A tryptophan in a surface loop is the most distinctive residue of this site on a RidA family protein from Pseudomonadota. Neighbouring loops mix leucine and proline with acidic side chains, and the binder facing them is a nanobody. All structures and effects here are computed, with each outcome resting on a model's assessment of the interface rather than on measurement.

Target: MNNEEIVRSGTTARWSDTVAWNGLLFLCEVPEKLDADIAAQAREMLGMLAKRLADNDSSPERLLSVTIYLPQAQDLARFNEIWEAWLPASCAPVRACIHAALTNPLMRVEIQAMAARRHSAH

Starting nanobody: QVKLEESGGGSVQAGGSLRLSCAASGHLFDRYVMGWFRQVPGKEREGVARIDNTTGSTWYADSVRDRFTISQDNAKNTVYLQMNSLKLEDTAIYYCTLVMYGRRGARDFTVVWGQGTQVTVSS

The two are predicted to dock like this:
Amino acid sequence: MNNEEIVRSGTTARWSDTVAWNGLLFLCEVPEKLDADIAAQAREMLGMLAKRLADNDSSPERLLSVTIYLPQAQDLARFNEIWEAWLPASCAPVRACIHAALTNPLMRVEIQAMAARRHSAH
Amino acid sequence: QVKLEESGGGSVQAGGSLRLSCAASGHLFDRYVMGWFRQVPGKEREGVARIDNTTGSTWYADSVRDRFTISQDNAKNTVYLQMNSLKLEDTAIYYCTLVMYGRRGARDFTVVWGQGTQVTVSS
Repeated sequence: MNNEEIVRSGTTARWSDTVAWNGLLFLCEVPEKLDADIAAQAREMLGMLAKRLADNDSSPERLLSVTIYLPQAQDLARFNEIWEAWLPASCAPVRACIHAALTNPLMRVEIQAMAARRHSAH
Repeated sequence: QVKLEESGGGSVQAGGSLRLSCAASGHLFDRYVMGWFRQVPGKEREGVARIDNTTGSTWYADSVRDRFTISQDNAKNTVYLQMNSLKLEDTAIYYCTLVMYGRRGARDFTVVWGQGTQVTVSS
């Protein structure tokens, strides 16, 4: 695979689950169980993120940049506790965390992430 | 196309009751969550109550818990909000909301908003 090739997975007319280019991995995750509180939604979303990173030759310690959308301002403190507990030590990415409405109004959190992929085993 | 038909709003005195209904029609997905958000002019919309059509699981905002009850008639794809012991602060525009989920993961959803139903509670 050459460095200029763009590789997309899970592509629909509206989104791709992942896009990889030049050793970089781009993805977004949202929680699925939206009748849950912020803590449950955040843990589910971060678990899904970890799994998708692992499936794409990456991991939480290889996160480079994240943007976190929290529609409700009061959720910030609780989200930060869960985020900090989930992160590997000394591996926090560049982070923006903003309050904004999401198009699915049941979501309490969404994350957009960029990560470094491991070089293929060679 | 999915459409929402809302009914049941109006004016009542504090302590009174109203019942809202919302019927979904068109090409519905198998799994969806229906419920209400409300908005006071100048403020952000807030969730009120919702029900998952497949599990029957309900959620209520703390401000309405024990006063409001959401229920469903899945044969008609209709949800009802029974609003009891109404307070002045319940005055708002109530929007029926439908979130439908497809099979391609958590990002595969469609959201439909109703046109809104005024509820006014007076002293």

Numbering is sequential along each chain, not by an antibody scheme. Substitutions are always in the binder, and each round is compared with the working design, the best so far.

Round 1 is V33Y/R50I. V33 in CDR1 rests against target L106, as does R50 in CDR2, which also hydrogen-bonds to the backbone of target L34. Does the pair compromise binding?

Prediction: It doesn't; it strengthens it, and both substitutions are carried forward. Y33 takes over the backbone hydrogen bond and lies along target K33, L34, D35 and L106, while I50 meets D35 and L106. Tyrosine probably suits this spot by offering both a ring for the leucines and a hydroxyl for the backbone, though the two substitutions share the credit.

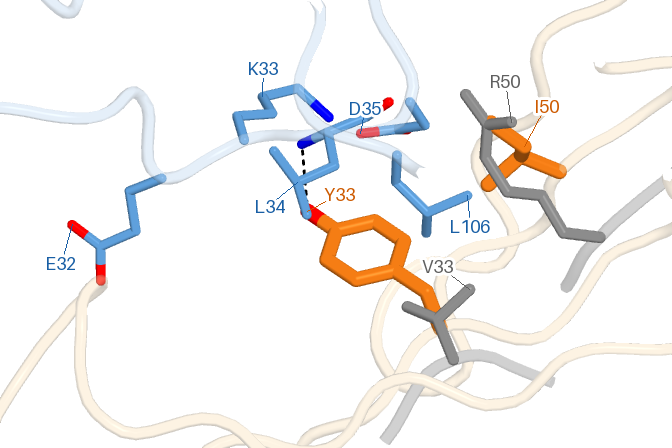
V33Y/R50I beside target L34, D35 and L106, with old side chains gray, new ones orange and target residues blue. Dashes in these pictures mark polar contacts in a single prediction; only those that persist from model to model count as bonds in the text.

Round 2 is D30S/Y33V, both in CDR1. D30 has no lasting contact with the target, whereas Y33 spans target K33 to D35 and L106. If the binder carried these, would binding get stronger?

Prediction: No, it would weaken instead. S30 makes no lasting contact either, and V33 reaches only target L106. Losing the ring and its hydrogen bond is the likelier cause.

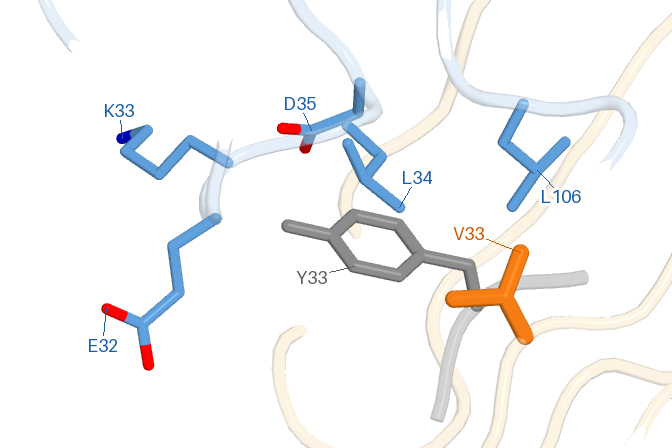
Y33V near target L34, D35 and L106.

Round 3 is Y33L alone, replacing the same ring and its bond to the target L34 backbone. Does this favour or disfavour binding?

Prediction: It disfavours binding. L33 still touches target L34, D35 and L106 but cannot make the hydrogen bond, and binder I50 loses contact with D35. Aliphatic bulk appears to be no replacement for tyrosine.

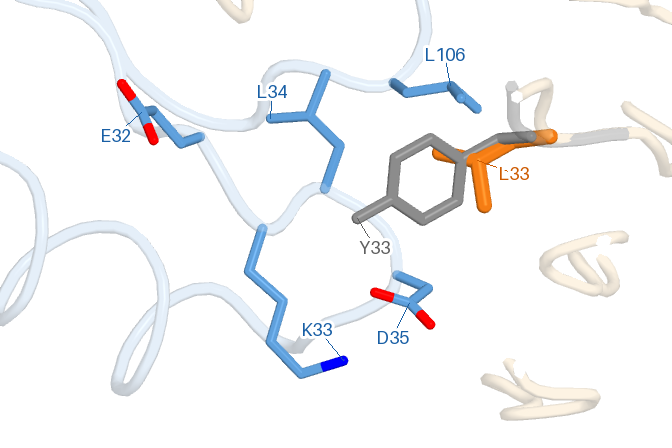
Y33L near target L34, D35 and L106.

Round 4 is D108K in CDR3, where the aspartate lies against the site's tryptophan, target W15. Is this variant a stronger binder than the working design?

Prediction: No, far weaker. K108 still meets W15, but binder V99, R104 and F109 lose contacts with target N104, W15 and M107, respectively. Such scattered losses suggest that the aspartate helps hold the arginine-rich CDR3 in shape.

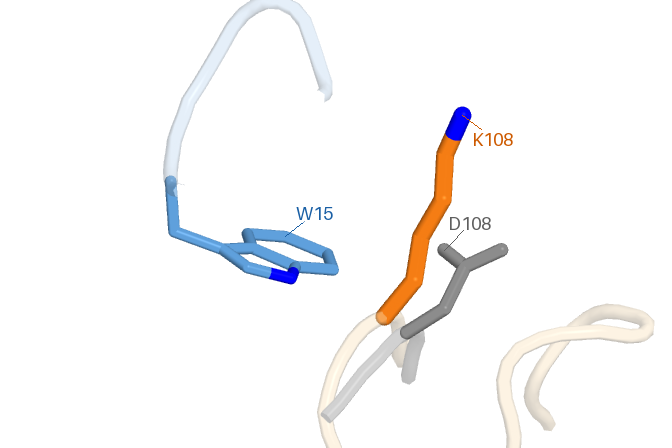
D108K beside target W15.

Round 5 is F29S/D52N/Y101L. F29 in CDR1 makes no consistent contact, D52 in CDR2 sits close to the like-charged target D35, and Y101 in CDR3 leans on target L34. Do these changes compromise binding?

Prediction: They strengthen it, and all three join the working design. S29 stays off the target, N52 grazes D35, and L101 brushes target E32 and L34. Binder A106 gains a backbone hydrogen bond to E32, and R107 one to the target C28 backbone, although some packing elsewhere is lost. Relief of charge repulsion is plausible, but no substitution is isolated.

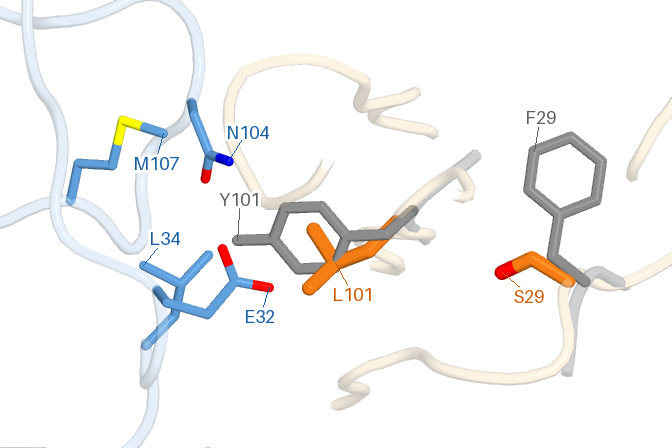
Y101L and F29S, with target E32, L34, N104 and M107.

Round 6 is V111P in CDR3, where valine sits against target P105. Would binding get stronger with proline here?

Prediction: No, it would stay about the same, so valine remains. P111 only skims target T103 and P105, while contacts appear elsewhere, including binder R104 with target W15. These may offset the looser fit.

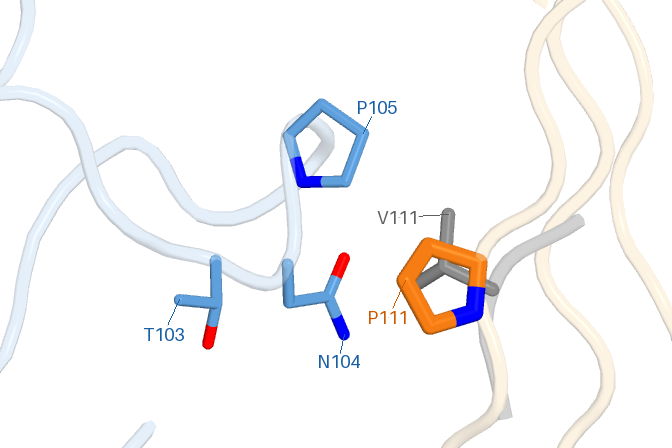
V111P beside target T103, N104 and P105.

Round 7 is R31K/V99Y/F109S. R31 in CDR1 forms a salt bridge with target E32. In CDR3, V99 covers target P105 and L106, and F109 covers T103 and N104. Does the combination favour or disfavour binding?

Prediction: It strongly disfavours binding. K31 keeps the charge but not the bridge, Y99 adds contact with N104, and S109 trades ring packing for a hydrogen bond to N104. The lost bridge, the lost ring or crowding at 99 could each contribute.

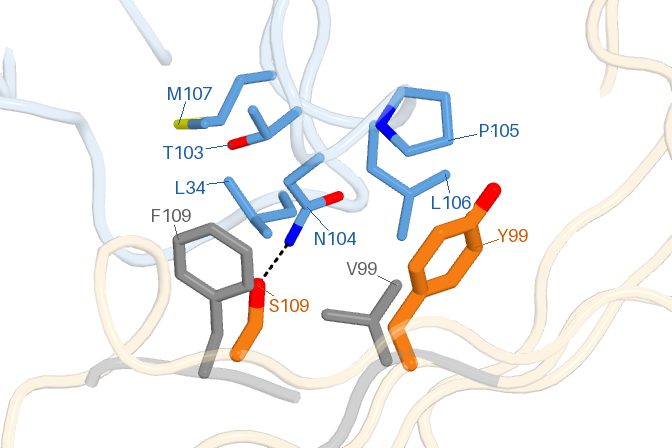
V99Y and F109S around target T103, N104, P105 and L106.

Round 8 is N53S/R103P/V111P. N53 in CDR2 and R103 in CDR3 have no regular target partner, and V111 touches target P105. Is this variant stronger than the working design?

Prediction: No, equivalent, and it is set aside. S53 and P103 remain unpartnered, and P111 again meets target T103 and P105 only lightly. These positions seem tolerant.

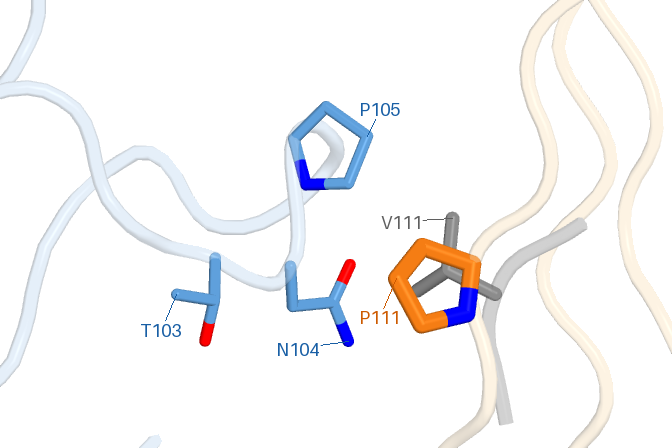
V111P with target T103, N104 and P105.

Round 9 is L101I/R107G, both in CDR3. L101 brushes target E32 and L34, while R107 lies against target W15 and V30 and bonds to the C28 backbone. Does the pair compromise binding?

Prediction: No, binding is intact, but with no gain the pair is dropped. I101 grazes L34, and G107 makes only faint contact with W15, V30 and target M107. Binder A106 now reaches L34, which may compensate. The arginine side chain looks dispensable in this setting.

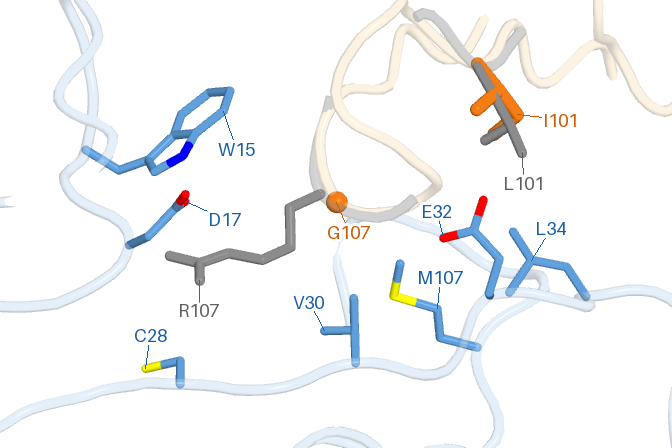
R107G and L101I among target W15, C28, V30, E32 and L34.

Round 10 is N53S alone, at a CDR2 position without a lasting target contact. If the binder carried it, would binding get stronger?

Prediction: No, it would be essentially unchanged, and N53 stays. Serine finds no partner either, and binder R104 loses a hydrogen bond to the target G10 backbone at no apparent cost.

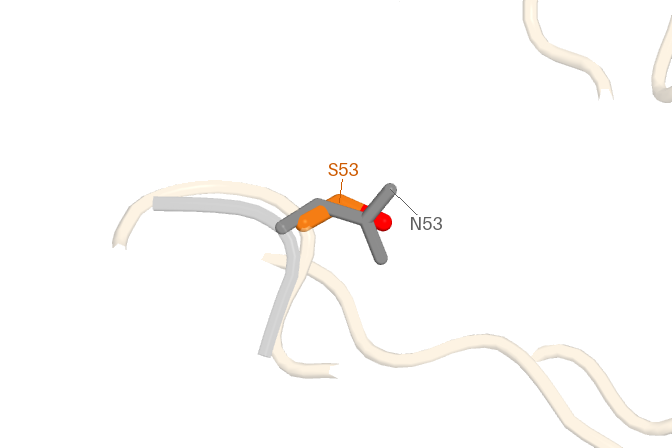
N53S, with no target residue near enough to be drawn.

Round 11 is R107Y/D108S. Both original residues touch target W15, and R107 also engages target V30 and the C28 backbone. Does this pair favour or disfavour binding?

Prediction: It disfavours binding by a wide margin. Y107 contacts W15, C28 and V30 and hydrogen-bonds to the backbone at target C28 and E29. S108, however, scarcely reaches W15, and binder A106 loses its bond to target E32. Given round 4, removing the aspartate is the main suspect.

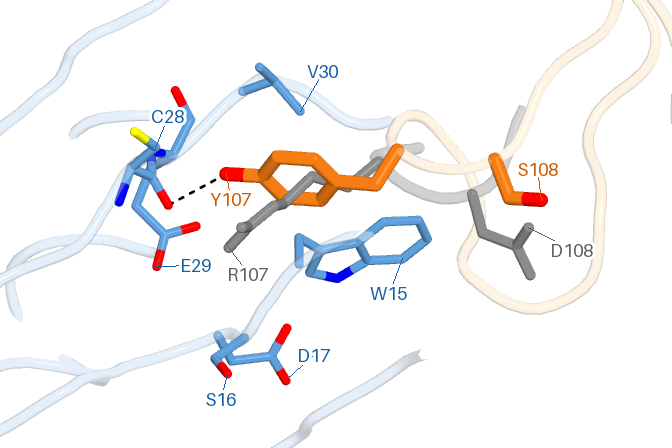
R107Y/D108S near target W15, C28, E29 and V30.

Round 12 is R31A/F109W. R31 pairs with target E32, and F109 rests on target T103 and N104. Is this variant stronger than the working design?

Prediction: No, weaker. W109 keeps the same partners, but A31 cannot form the salt bridge, and the bond from binder A106 to E32 disappears. The bridge may matter, although, as in round 7, position 109 changes too.

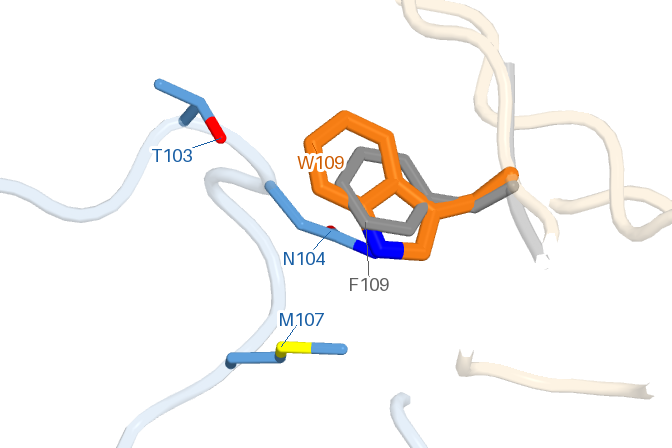
F109W beside target T103, N104 and M107.

Round 13 is L101F/G105T/A106S, all in CDR3. L101 lightly touches target E32 and L34, G105 skims E32, and A106 sits against E32 with a backbone hydrogen bond. Do these changes compromise binding?

Prediction: Yes, binding is compromised. F101 settles on L34, T105 grazes target W15, and S106 still touches E32 but bonds to the target P31 backbone instead. Larger residues may distort this stretch of CDR3, but the contacts identify no single cause.

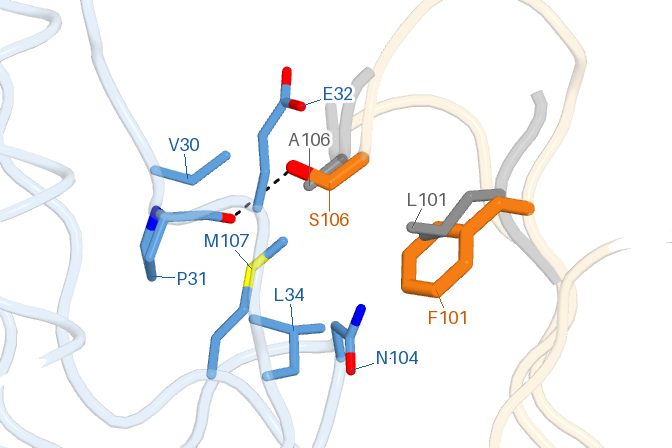
A106S and L101F near target P31, E32 and L34.

Round 14 is R107W, replacing the arginine that meets target W15, V30 and the C28 backbone. Would binding get stronger with tryptophan here?

Prediction: No, it would stay about level, so arginine is kept. W107 spreads across target W15, C28, E29, V30 and E110 but lacks the hydrogen bond. Broader packing may simply balance that loss.

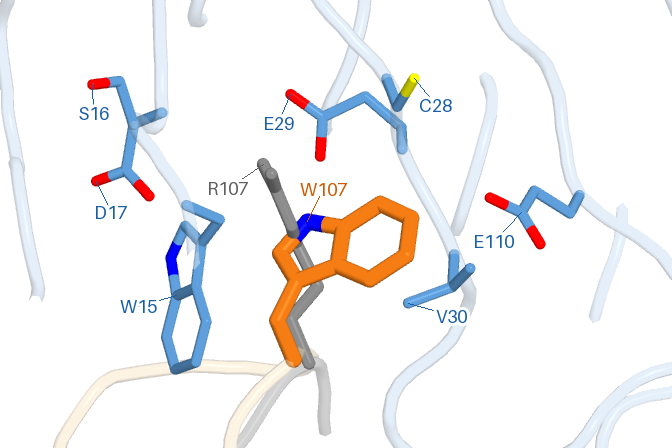
R107W among target W15, C28, E29, V30 and E110.

Round 15 is L101M, where leucine makes only light contact with target E32 and L34. Does this favour or disfavour binding?

Prediction: It favours binding and is kept. M101 rests properly against L34, and binder R104 gains contact with target W15, although the hydrogen bonds from binder R104 to target G10 and from A106 to E32 are lost. A flexible, unbranched side chain probably reaches L34 more easily than leucine does.

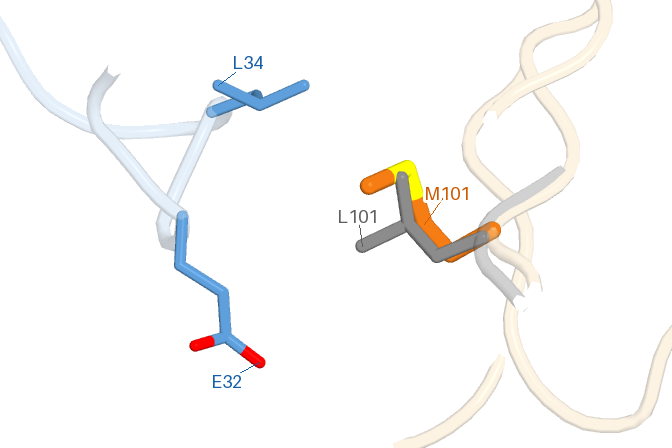
L101M beside target E32 and L34.

The best design overall is the one from round 15, which differs from the start by F29S/V33Y/R50I/D52N/Y101M. It is predicted to bind far better than the starting nanobody, with a confidently modelled interface.

Final nanobody: QVKLEESGGGSVQAGGSLRLSCAASGHLSDRYYMGWFRQVPGKEREGVAIINNTTGSTWYADSVRDRFTISQDNAKNTVYLQMNSLKLEDTAIYYCTLVMMGRRGARDFTVVWGQGTQVTVSS

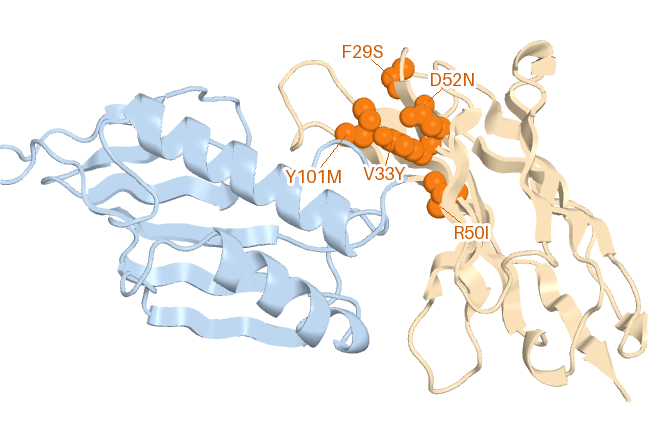
The final complex, with the target pale blue, the binder pale orange and side chains that differ from the start as orange spheres.

For this target, the predictions favour hydrophobic cover over its L34, P105 and L106, with polar partners alongside. The clearest preferences are binder Y33, which combines packing with a hydrogen bond to the L34 backbone, the flexible M101 against L34, and D108 beside target W15. Binder F37, I50, V99, V111 and W113 cover P105 and L106, while S57 hydrogen-bonds to target D35.

Less certain, because they change only in combination, are the preferences for binder R31 opposite target E32, neutral N52 near D35, F109 against target N104 and M107, and small residues at 105 and 106. Binder positions 53, 103, 107 and 111 tolerate some changes without predicted gain. The predictions argue against valine or leucine at 33 and, above all, against giving up the aspartate at 108.